Q: What surface does this minibinder cover on its target, an Rrf2 family transcriptional regulator from the Rhizobium/Agrobacterium group?

Target: MMDTRFSSALQIIMTVAVNERNKARSTSDTLAAKLDAKPSLVRKLVAPLMQQNILTSSEGYQGGYRLGRPAEKIYLSEIYLAVTPGKKIWATREDIPAECFISSNINEWSTKLSKEAEQALLVLLGEKSVEDAISELATIDAEKCPQARTLAS

Starting binder: SAEEDRGMTPEKLAEKRALYEEYRKKVLKLLLKIAATDDEEERQRLFQQINELFAELDRKVREIRDRN

Computed backbone of the complex, before any changes:
């Protein structure tokens, strides 16, 4: 029921970015372990990210993933569209009897509203890069632990 | 990145930041069009335009860095 594709993709991409900085490898297995998920889920999410040059892979038997562009040039809006193609923000009902001006028109009206909401969401997400997201996570973590510690992922 | 920015004057770094903001807006405009269309061929064409914008941005940033 809940669609976790966008949040999972964000975690994958940010983990890849941090791993690159720490000179650690990012494989389907290591990313799946970090997500507590199956490697097949990771590969399924990574495929559209590679198609859009958000991620790229290294050659080899145990190849790894790297960012396809610098983190400051990867926008959250493009991640959203890559991993949730065709998703509506909310569903409409198909079984509404056409009995009044509301029931006859609610689906068309709601579909238009949903598209407007998606436009607003993309504007919001388009203001942030992966670099911004990593910085915001670091700030949040520091606020939870006032003795400020360096994260070692 | 700090390595790419080495040797850039504050004026050049300000120009780079302005280019990034300009291209962020251009990319967002294309993403909004992608979200608005149901035609997969049009979506792929728009994604290709985004790739071209990033390539163009890279070239312009290099021109700023290399200018005397």
């Amino acid at each position: 029921m809940m669609d976790t594709r966008f949040s999972s993709a964000l975690q994958i991409i940010m983990t890849v970015a941090v791993n690159e900085r720490n000179k650690a490898r990012s494989t389907s297995d290591t990313l799946a372990a970090k997500l507590d998920a199956k490697p097949s889920l990771v590969r399924k999410l990574v495929a559209p990210l590679m198609q859009q040059n958000i991620l790229t892979s290294s050659e080899g038997y145990q190849g790894g993933y790297r960012l396809g562009r610098p983190a400051e040039k990867i926008y959250l809006s493009e991640i959203y569209l890559a991993v949730t193609p065709g998703k509506k923000i909310w569903a409409t009902r198909e079984d509404i009897p056409a009995e009044c001006f509301i029931s006859s028109n609610i689906n068309e009206w709601s579909t238009k509203l949903s598209k407007e909401a998606e436009q607003a969401l993309l504007v919001l997400l388009g203001e942030k890069s992966v670099e911004d997201a990593i910085s915001e996570l670091a700030t949040i973590d520091a606020e939870k632990c006032p003795q400020a510690r360096t994260l070692a992922s | 990145s700090a390595e790419e920015d080495r040797g850039m004057t504050p004026e050049k770094l300000a120009e780079k930041r302005a280019l990034y903001e300009e291209y962020r807006k251009k990319v967002l405009k294309l993403l909004l069009k992608i979200a608005a269309t149901d035609d997969e061929e049009e979506r792929q064409r728009l994604f290709q335009q985004i790739n071209e914008l990033f390539a163009e941005l890279d070239r312009k940033v290099r021109e700023i860095r290399d200018r005397n």

A: Its two helices lie across a hydrophobic patch, formed by the target's helical residues L81, L122 and V123, and a more polar area that includes target loop residues N53, R69, K73 and Y75. All structures and binding effects here are computed and would need experiments to confirm them.

Q: What does A36→I do in the binder's first helix?

A: It gives a predicted loss. Alanine only grazes target Q119, and with isoleucine the binder cannot be placed reliably. The branched side chain may be too bulky here.

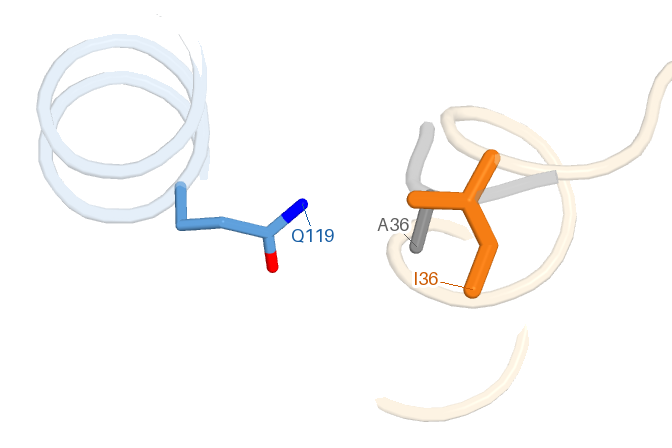
A36→I near target Q119, with the old side chain gray, the new one orange and the target's residues blue. Here and below, any dashes link polar atoms that lie close in one sampled model; the discussion ignores those that don't recur across predictions.

Q: And L32→F/R43→L, one mutation in each helix?

A: The predicted loss is large. L32 rests against target Q119, L122 and V123, with a backbone hydrogen bond to Q119, while R43 has no lasting partner. The variant has no dependable binding pose. Disrupted packing at 32 is plausible, but either mutation could be responsible.

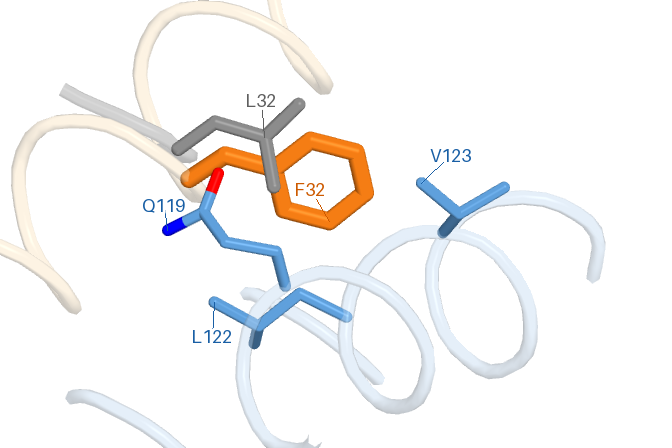
L32→F laid onto the earlier design's pose, beside target Q119, L122 and V123.

Q: What about trimming the first helix's leucine with L28→A?

A: That brings a predicted loss. L28 touches target V123, and with alanine the binder's placement becomes uncertain. A methyl group is probably too short to cover that hydrophobic spot.

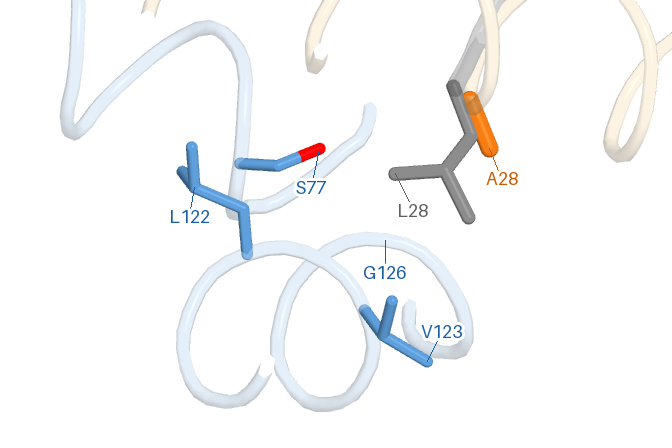
L28→A with target S77, L122, V123 and G126.

Q: How does L31→S/N51→Q fare?

A: It yields a predicted gain and becomes the parent sequence, the base for further mutations. In the first helix, L31 presses on target S77, E78 and L81, whereas serine only skims the surface. In the second, residue 51 trades a hydrogen bond to target N53 for packing against it.

Binder L32 loses its backbone hydrogen bond, but binder Q44 now bonds to target Q51 and Q52, and F47 reaches target L81. A smaller residue at 31 may let the second helix settle closer, though this round cannot separate the two mutations.

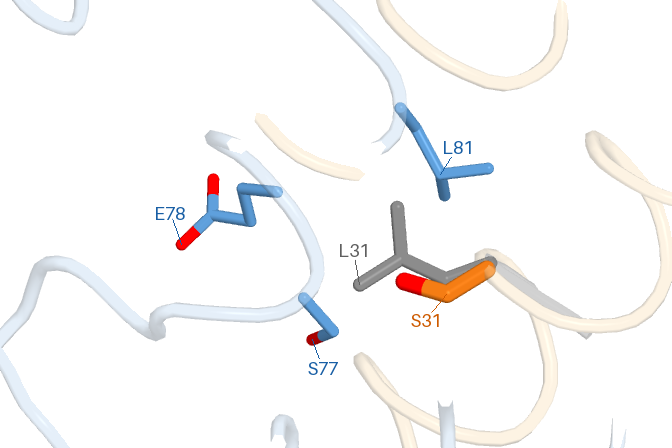
L31→S with target S77, E78 and L81.

Q: What happens with R24→T in the first helix?

A: A loss is predicted. Arginine lies along target Y75 and E127 and hydrogen-bonds to the backbone of G126. Threonine keeps Y75 and adds a hydrogen bond to it, but that apparently cannot replace arginine's reach.

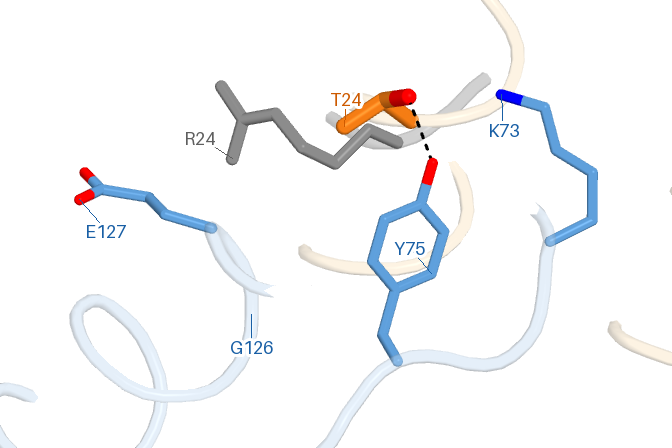
R24→T with target K73, Y75, G126 and E127.

Q: And the pairing L32→F/I50→L?

A: This round is a predicted loss. Phenylalanine meets target Q119 and L122 as leucine does, and L50, in the second helix, makes fuller contact with target E78. Binder Q51 swaps target N53 for a bond to the backbone of Q52, while binder Y20 and R24 lose their packing on target K73 and Y75. The binder seems to shift, though neither mutation can be blamed alone.

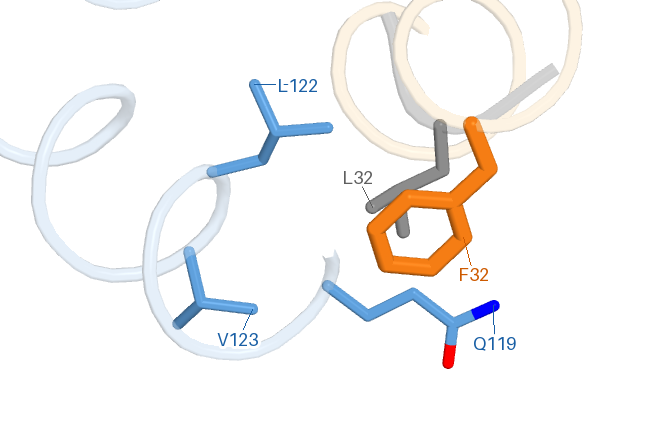
L32→F with target Q119, L122 and V123.

Q: What does F54→K do in the second helix?

A: It leads to a predicted loss. The ring spans target R69, K73, Y75 and E78, while lysine keeps only the two positively charged partners. Lost packing and like charges probably outweigh the new contacts that binder Y23 makes with target K73 and Y75.

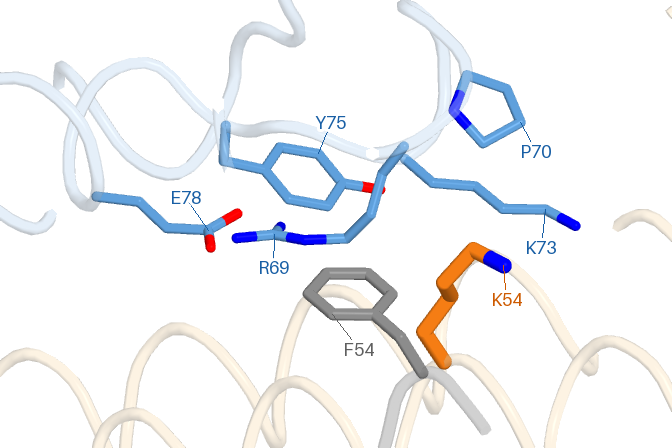
F54→K with target R69, P70, K73, Y75 and E78.

Q: How about A35→I/F47→I?

A: Together they produce a predicted loss. I35, in the first helix, leans on target L81, E118 and L122, which alanine hardly reaches. In the second helix, however, I47 keeps only target Q52, giving up the ring's contacts with L81 and A82, and binder Q44 loses both hydrogen bonds. These losses may dominate, but the mutations are not separated here.

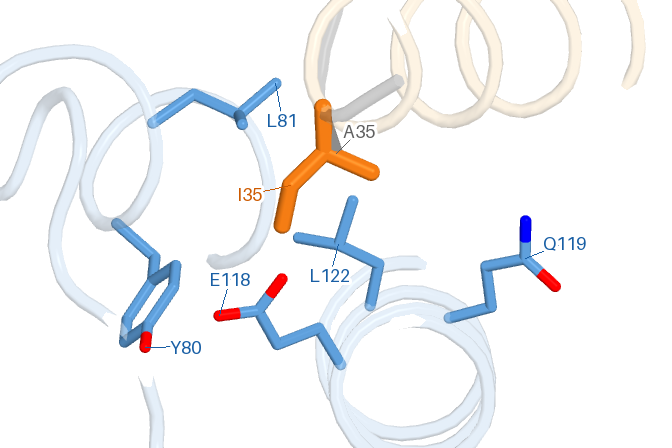
A35→I with target Y80, L81, E118, Q119 and L122.

Q: What comes of Y20→L in the first helix?

A: A predicted gain, so L20 joins the parent sequence. Both side chains sit against target K73, and the contacts do not explain the difference.

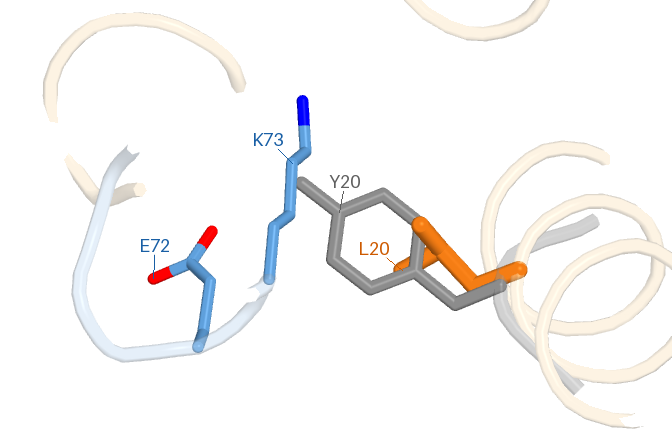
Y20→L with target E72 and K73.

Q: And its isomer, through L20→I?

A: The prediction is a loss. Isoleucine leaves target K73 and just brushes Y75. Branching next to the backbone may keep it from the lysine, which both leucine and tyrosine reach. Binder E4 also moves away from the like charge of target E72, evidently without compensating.

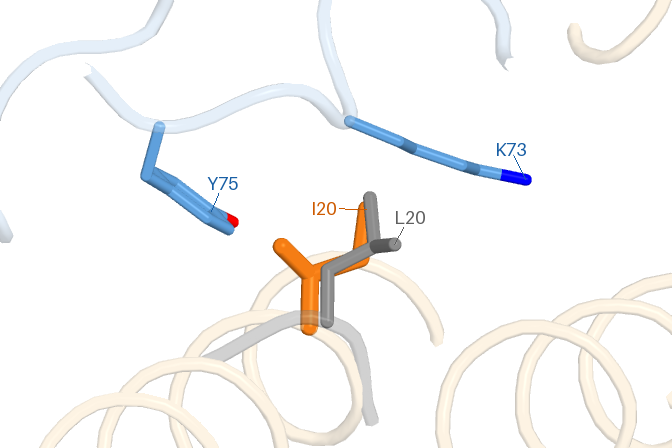
L20→I with target K73 and Y75.

Q: What about K16→N/L32→H, both in the first helix?

A: They bring a large predicted loss. In the parent sequence, K16 has only glancing contact with target E72, while L32 nestles against target Q119 and L122. No reliable pose emerges for the variant. A polar ring may suit the hydrophobic patch poorly, although removing the lysine could also matter.

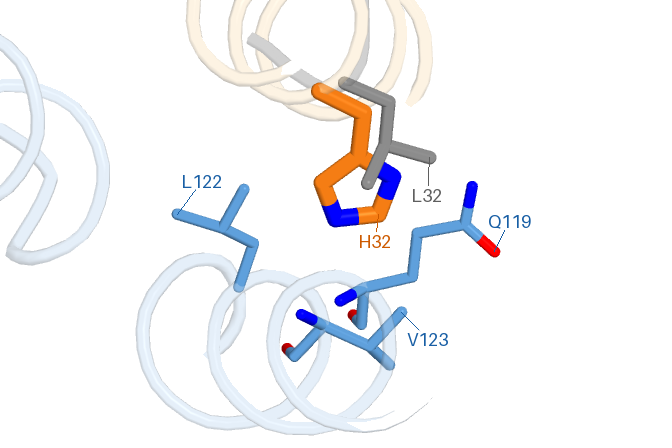
L32→H laid onto the earlier design's pose, beside target Q119, L122 and V123.

Q: How does the charge reversal E4→K turn out?

A: As a predicted loss. E4, in a loop near the binder's N-terminus, lies close to the negative target E72 but forms a salt bridge with target K73. Lysine holds on to neither, and binder S1 loses its backbone hydrogen bond to E72.

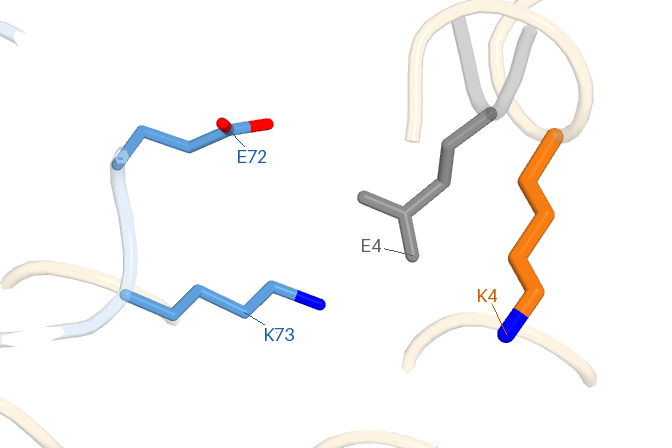
E4→K with target E72 and K73.

Q: And a neutral residue there, with E4→T?

A: Again a loss is predicted. Threonine also finds no consistent partner. Both results suggest that, in this parent sequence, the salt bridge is worth more than the nearby repulsion costs.

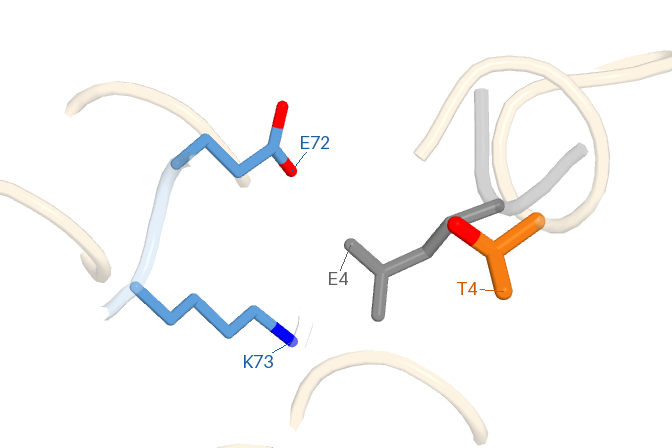
E4→T with target E72 and K73.

Q: What if the binder's Q51→N restores the starting residue?

A: That is a predicted gain, and it is carried forward. Glutamine hydrogen-bonds to the backbone of the target's own Q51 and lies against N53, whereas asparagine only lightly touches target Q52, N53 and R69. The contacts leave the gain unexplained, but it suggests that L31→S is the helpful half of the earlier pair.

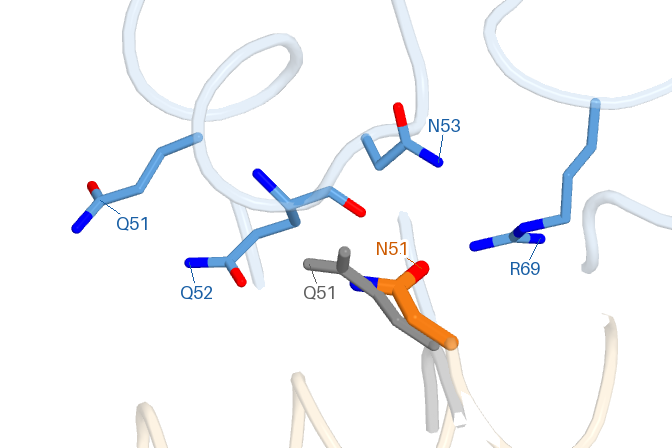
Binder Q51→N with target Q51, Q52, N53 and R69.

Q: What does L57→H do in the second helix?

A: It gives a predicted gain and enters the parent sequence. Histidine keeps leucine's packing against target K73 and adds a hydrogen bond, which probably suits a partner with both a greasy stem and polar groups. Binder Y23 also settles against target K73 and Y75, bonding to the K73 backbone. In exchange, binder R24 loses its bond to target G126, F54 its packing on target Y75, and D58 its salt bridge with target K73.

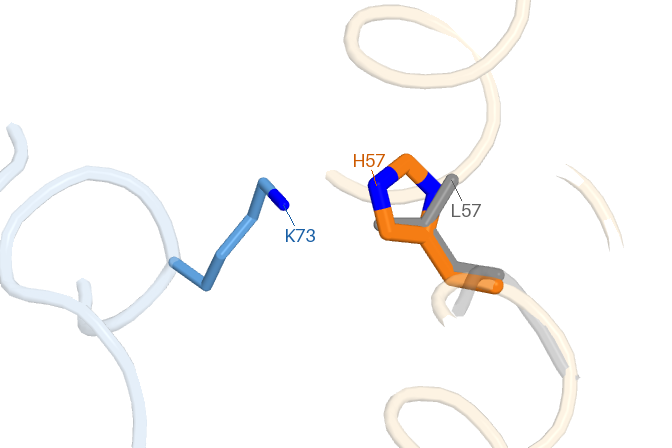
L57→H with target K73.

Q: And A35→I by itself?

A: Alone, it comes out as a predicted loss. Isoleucine again makes fuller contact than alanine with target L81, E118 and L122. Binder L28 picks up target L122 and R43 picks up target P85, while I50 leaves target E78. The extra bulk may nudge the helices out of their preferred fit.

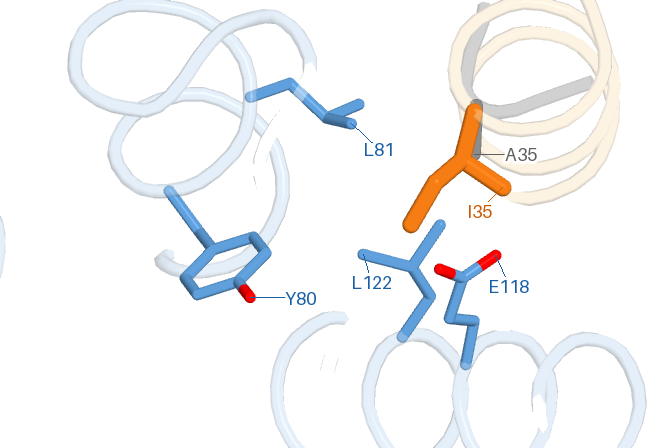
A35→I with target Y80, L81, E118 and L122.

Q: Which design ranks best overall?

A: The one carrying Y20→L/L31→S/L57→H, a large predicted gain over the start, with a confidently modelled interface.

Its sequence: SAEEDRGMTPEKLAEKRALLEEYRKKVLKLSLKIAATDDEEERQRLFQQINELFAEHDRKVREIRDRN

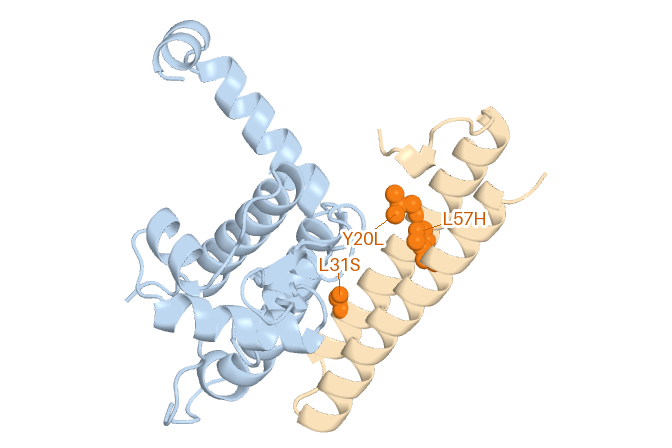
The whole final complex, with the target pale blue, the binder pale orange and the side chains that differ from the start as orange spheres.

Q: So what does this target want from a binder?

A: On the hydrophobic patch, the predictions favor leucines at binder positions 28 and 32, with small residues nearby: alanine at 35 and 36, and probably serine at 31. Around target K73 and Y75, they favor leucine at 20, a long arginine at 24, phenylalanine at 54 and a hydrogen-bonding histidine at 57, supported by binder Y23. Near target Q52, the best model uses binder F47 for packing and Q44 for hydrogen bonds, with asparagine preferred to glutamine at 51.

They argue against shortening binder residues 24 or 28, placing isoleucine at 20, 35 or 36, putting lysine at 54, or removing the negative charge at 4. Rings at 32 also look unfavorable, though they appear only in paired mutations.